Designing a minibinder against a Dictyostelium kinase

The target is the probable myosin light chain kinase DDB_G0282429 from Dictyostelium discoideum.

Target sequence: MDRMDSSDEEIDNISDDELQSGDEIEVESSNSPLRLNYILGNEIGRGAFSIVREATSRATGTKVAIKSINTRFIKNKLLMREIEIMKKVGDHPNILKLYEVYETTKHLHLVLELVTGGELFDKIVQRGEYSEQDASKIVRQIVSAVGHLHANGIAHRDLKPQNLLCAGEEGDDIRVADFGLSKIFGDGDYLETCCGSPEYVAPEVLECKPYDKACDLWSVGVITYVLLTGCFPFWDKNNAVLYEKIRNVDYGWPEGLEVSNEAKDLVSHLIEKNPEKRFTFEQCLIHPWVTGEGVSNARKIKPFQQQQPNNR

Starting binder: RRRRRRRRRRARRLWLAWFSNMLRLIRAVFAIERDGDNEDSRRAFQRALREFRRAYREFFRAVREL

Predicted starting complex, target first:
């Protein structure tokens, strides 16, 4: 990721036959449950802790994505009940589906819905020109996905641009990925659902706190702001000033950029310091900008045209 | 050509990492506000701030190389 200049070669091309010691994620025996059920294909993505490969189900012929995480990076294991909750609640048009989980001594393998459109923000930058109506459609899908989780007593807790994937080439069919996975890296608590049978869920797992849901909506607000402007809402060279800007919700809108009043209104209710006043997903879904009724179709947006950390 | 395209893709990935760290920094600030300024919340905030600044530097360094 740092200075890897050899991206025209997959790091593990030689591992297609049998995995070498240099690619521990690819070293699964031919009789492993994963390989018995799936034909592994080419690498299609790579993160700091994971490799994603295309694969084909032997039983159905269905193309899937397999996200493989080396167990040395896993600090907390996913429980079977957590996996079943993720599979059940993740059954939504705008949530990336989790089909199965395989755990081996070296890897955790997540079998996921395959999408080929890439990350949302990469697609928007490649597209160049898009409208506020395009942004509204994107945000509507994100709110729909987040709202589905919230209605089932689950917060995403790690909503970020890497978790916003496109199912198609146009960049207008969104999948929110990886809800509930922050637990395995030790950086956050996994929230288990309150939507099922409560008697099966440990008391501490039922802590789907209002704060956690409100944090998801704040993240939607920041994502929306960036979709509209190409800038972050808070920046300063001085750490104390940056802290105060965030704490006081001190942001503005870039000069010379036309953003509708309806879009600004939505963002102001999401980037709202008081979580009790912050919009819930229900309020977002009926907001004119999200429904599309309050969106000007004449506006053109180029959010990444001037990507610099200005003094605002 | 191919090297320039790779540099652009890397710059975009660094921008996404910086964006992700902005979200984490915001959460850490509000965790202090909600849970109070204690050793755990302060440590989490300082870590988030360091990662945010590192991602900023890496991104702009990559942009200058385009």

All structures and binding outcomes here are computed predictions, and none comes from an experiment.

1. What does F19Y, adding a hydroxyl in the binder's first helix, do? Predicted binding is reduced. F19 sits among the target's F121, P161, I223, V226 and F232. Y19 leaves F121, picks up K160 and V222, and hydrogen-bonds to the backbone of I223. That bond probably fails to repay the cost of burying a polar group in a greasy pocket. The starting binder remains the current lead.

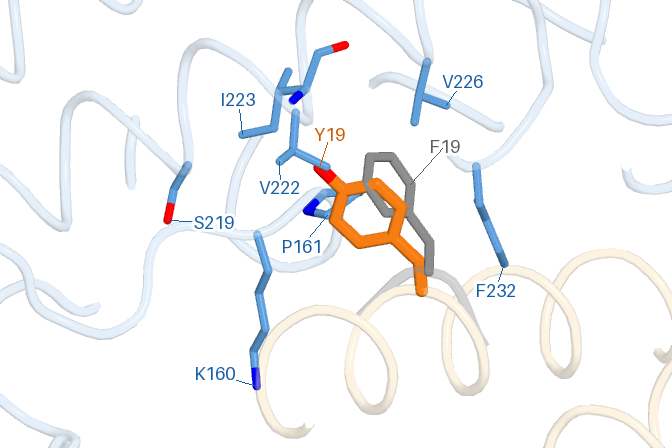
F19Y near the target's P161, I223, V226 and F232, with the old side chain gray, the new one orange and target residues blue. Only one of the repeated predictions is pictured each time, with dashes for its possible hydrogen bonds; only those that persist from model to model count as bonds in the text.

2. Does a larger ring in the second helix, Y56W, make a difference? It leaves predicted binding unchanged. Y56 lies against the target's W235 and P309, while W56 keeps only W235. The extra bulk finds no new partner, and the edit is dropped.

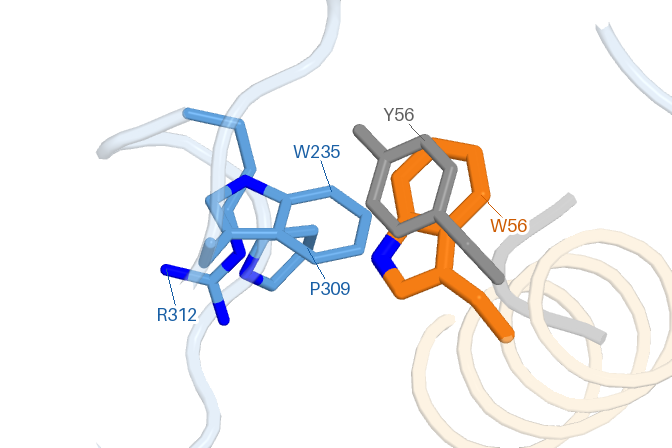
Y56W with the target's W235, P309 and R312.

3. How does R9K, one positive side chain for another, fare? Predicted binding is unchanged. Neither residue makes lasting contact with the target and the charge is the same, so there is little to gain or lose. The current lead keeps R9.

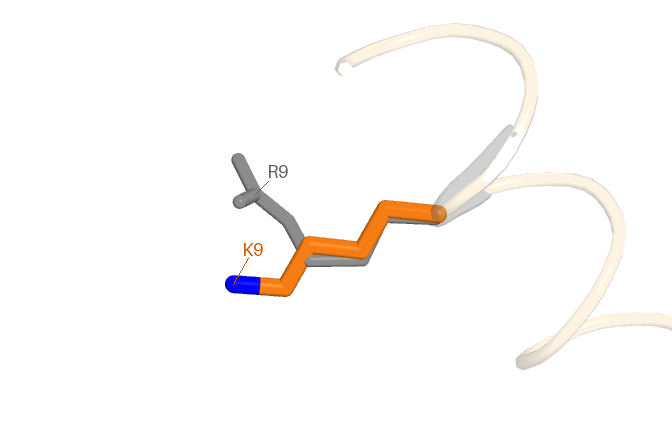
R9K, with the old binder laid onto the new pose and no target residue near enough to draw.

4. What happens with R53W in the second helix? Predicted binding is improved. R53 hydrogen-bonds to the target's N239 and the backbone of D236 and K237. W53 gives up the backbone bonds but still bonds to N239, and rests against W235, D236 and K237. A broad, rigid ring may cover this loop better than a flexible charged chain does. Elsewhere, the binder's R24 gains a salt bridge to the target's D158, though it also nears the positive K160. This design becomes the current lead.

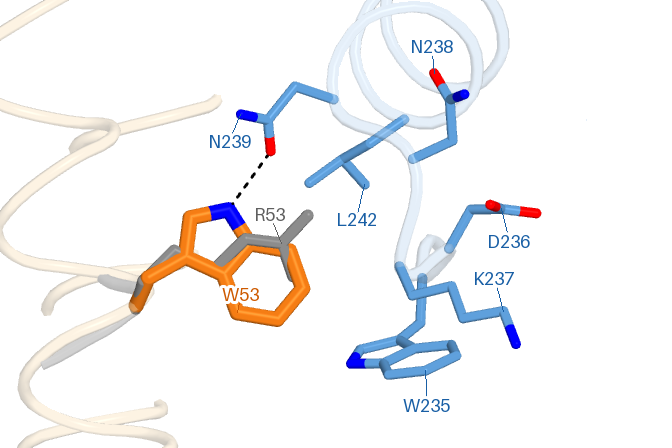
R53W beside the target's W235, D236, K237 and N239.

5. Does D40P, at the start of the second helix, matter? Predicted binding stays level, although the binder shifts on the target. Neither residue holds a contact, and proline is often tolerated where a helix begins. The edit is not kept.

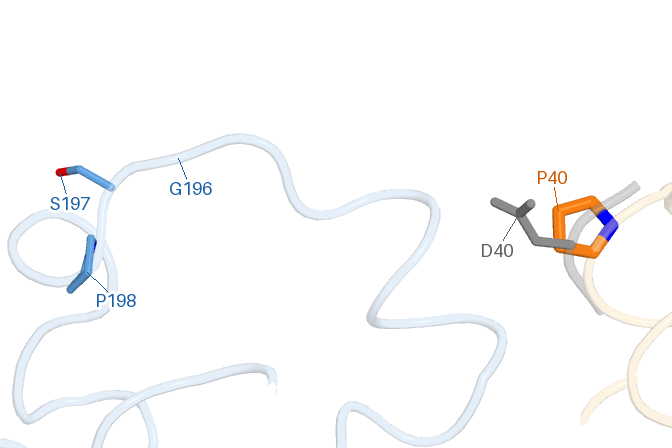
D40P with the target's G196, S197 and P198.

6. What comes of M22Y + R24D, both in the first helix? Together they give improved predicted binding. In the current lead, M22 touches only the target's F232. As the pose shifts, Y22 adds V222, P233 and F234, and hydrogen-bonds to the F234 backbone. D24 trades the salt bridge with the target's D158 for a like-charge approach, but removes a positive charge from beside K160. The tyrosine's fuller fit is a plausible explanation, though neither edit is tested alone. Both are carried into the current lead.

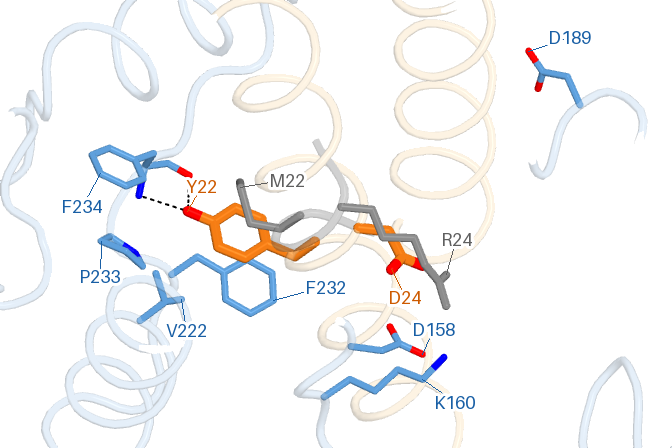
M22Y + R24D with the target's D158, K160, V222, F232, P233 and F234.

7. How about R61A + E65Y, near the binder's C-terminus? Predicted binding is unchanged. The pose moves, but neither position engages the target steadily before or after, which may be why removing these charges matters so little. Neither edit is kept.

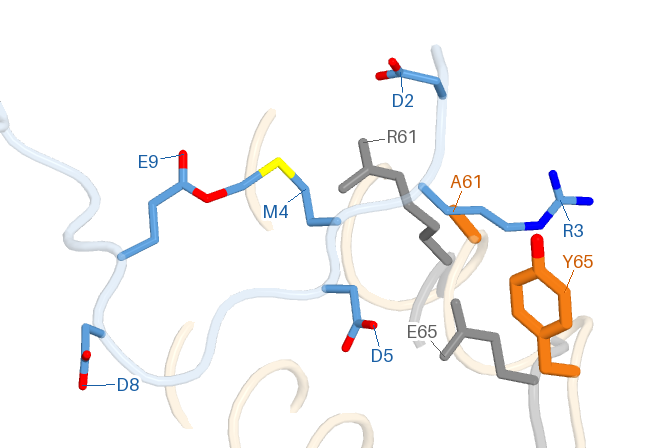
R61A + E65Y with the target's D2, R3, M4, D5, D8 and E9.

8. What follows from R8L + R34Y, toward opposite ends of the first helix? The pair leaves predicted binding where it was. Position 8 has no stable partner either way. R34 leans on the target's Y211, whereas Y34 reaches P275 and the backbone of K273, and the binder's D35 takes over at Y211. This looks like an even exchange, and the current lead stands.

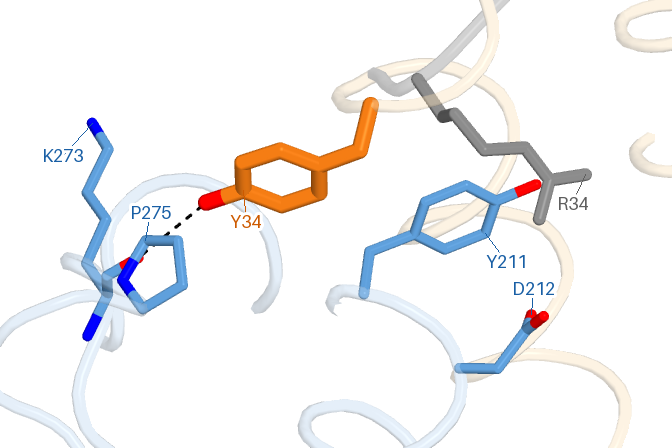
R34Y near the target's Y211, D212, K273 and P275.

9. What is the effect of R12Q + F30L in the first helix? Predicted binding is unchanged. Q12 loses the salt bridge R12 makes with the target's D122, keeps V125 and exchanges Q126 for F304. L30 touches the target's C215 and W218 just as F30 does, and its backbone bonds to Y211. A new salt bridge from the binder's R34 to the target's D212 may offset the loss. Both edits are set aside.

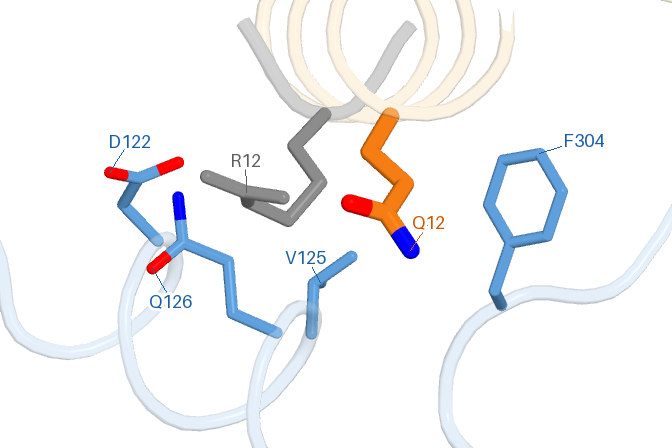
R12Q with the target's D122, V125, Q126 and F304.

10. Does R27Q + A44R, one edit in each helix, alter the prediction? Predicted binding holds steady. R27 forms a salt bridge with the target's D158 and bonds to the L159 backbone, while Q27 merely brushes C215 and S219. Position 44 only grazes the target around D189 with either residue. The binder's D24 now pairs with the target's K160, perhaps compensating. The current lead stays.

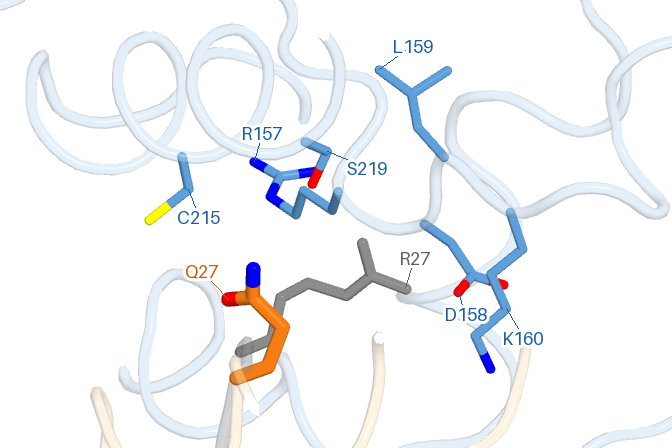
R27Q near the target's D158, L159, K160, C215 and S219.

11. What about a smaller ring, Y56H? Again, predicted binding is unchanged. H56 meets the target's W235, as Y56 does in the current lead. Tyrosine, tryptophan and histidine all supply this contact, suggesting that ring size matters little here. Y56 is retained.

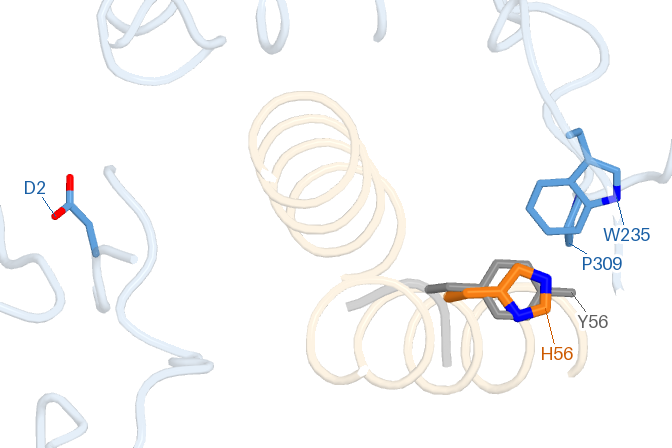
Y56H with the target's W235 and P309.

12. How does S20N, a longer polar residue in the first helix, turn out? Predicted binding is unchanged. S20 touches the target's K160 and hydrogen-bonds to Q162. N20 adds packing on P161 and Q162 and bonds to the latter's backbone, while the binder's D24 pairs with K160. These added contacts bring no evident benefit, so S20 stays.

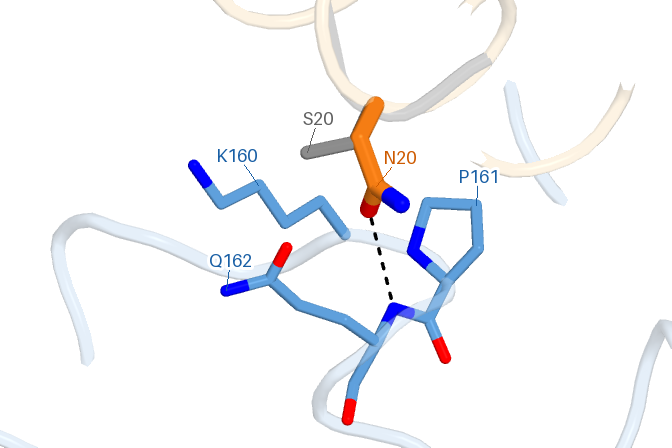
S20N beside the target's K160, P161 and Q162.

13. What does V63R do late in the second helix? It leaves predicted binding unchanged. V63 has no regular contact, whereas R63 hydrogen-bonds to the backbone of the target's Q307. Such a bond at the rim may be worth little more than the bonds to water it replaces. The edit is dropped.

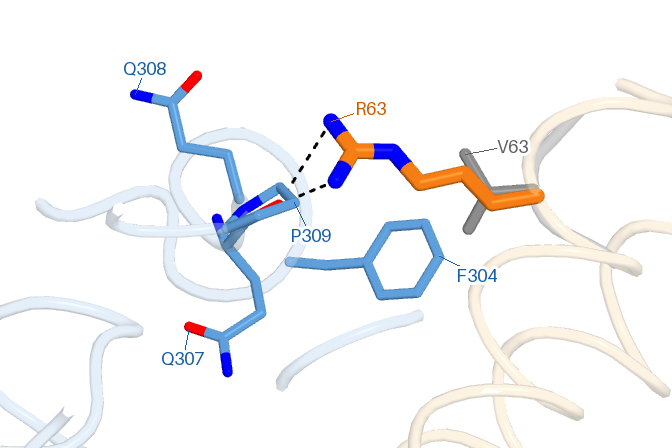
V63R with the target's F304, Q307, Q308 and P309.

14. What happens with L25E, midway along the first helix? Predicted binding is sharply reduced. L25 only skims the target's L242 in the current lead, and E25 has no steady contact as the pose shifts. So small a contact loss does not explain the drop. In the starting design, however, L25 rests on the target's L242 and I246, so a charge may be costly beside this hydrophobic patch, or may disturb the binder's own packing. L25 stays.

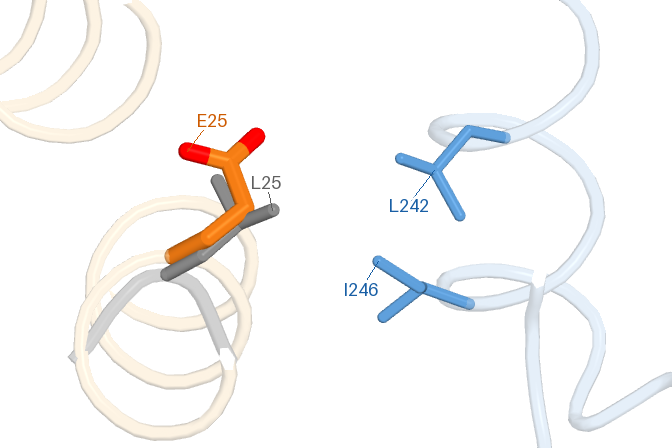
L25E near the target's L242 and I246.

15. How does R9Q + F52G, with an edit in each helix, fare? Predicted binding is reduced. Position 9 remains free of steady contacts. F52 lies against the target's F232 and W235, and G52 loses both, although the binder's L25 settles onto L242 and I246. Losing the ring is the likelier cause, and glycine also tends to weaken helices, but the pair does not isolate it. The current lead is kept.

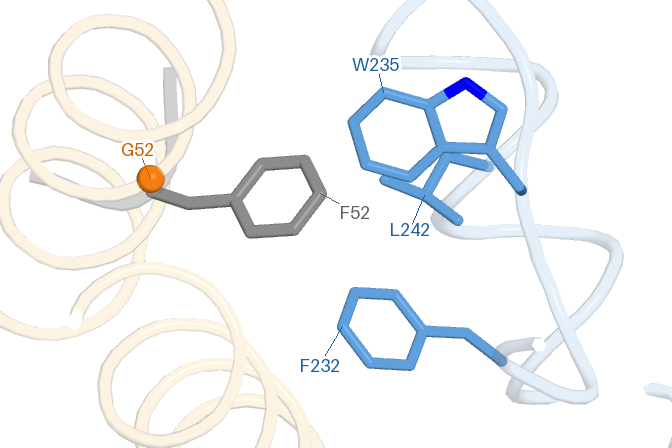
F52G with the target's F232, W235 and L242.

16. Does reversing a charge near the C-terminus with R64E matter? Predicted binding is unchanged. Neither residue holds on to the target. The pose shifts and the binder's Y22 loses its packing on the target's F234, at no apparent cost. The edit is not adopted.

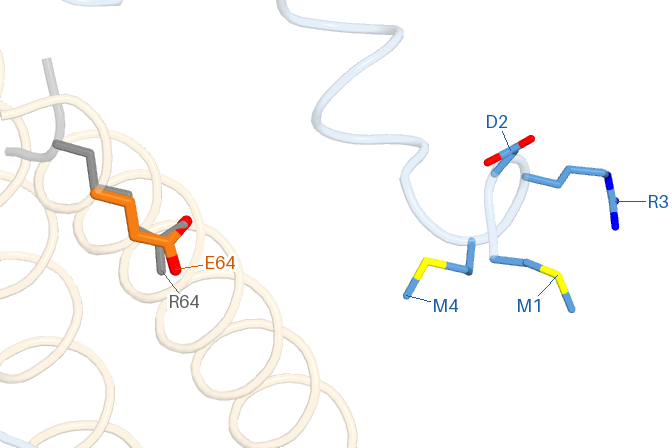
R64E with the target's M1, D2, R3 and M4.

The best design is the one from step 6, carrying M22Y + R24D + R53W. Its predicted binding is greatly improved over the start, and its interface is modelled with confidence.

Final binder: RRRRRRRRRRARRLWLAWFSNYLDLIRAVFAIERDGDNEDSRRAFQRALREFWRAYREFFRAVREL

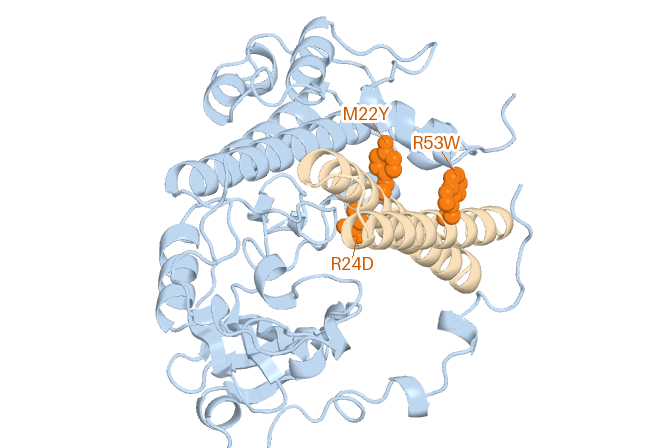
The final complex, with the target pale blue, the binder pale orange and side chains that differ from the start as orange spheres.

The predictions favor a first helix that lays large nonpolar side chains along the target's hydrophobic surface. The binder's W15, L16 and F19 gather around the target's F121, with phenylalanine preferred to tyrosine at 19. The binder's W18 meets the target's F232 and W235, and Y22, introduced together with D24, reaches a backbone partner at F234. The binder's L23, I26, V29 and F30 continue the strip across the target's V222, W218 and I246.

On the second helix, the predictions favor aromatic rings around the target's W235: phenylalanine at 52, tryptophan over arginine at 53, and any of the rings tried at 56. The binder's R12 and R27 form salt bridges, but each can be replaced, alongside another edit, without a predicted loss. Edits at binder positions without steady contacts, and extra hydrogen bonds at the rim, bring no predicted gain. The things to avoid are a hydroxyl at 19, probably glycine at 52, and above all a negative charge in place of L25.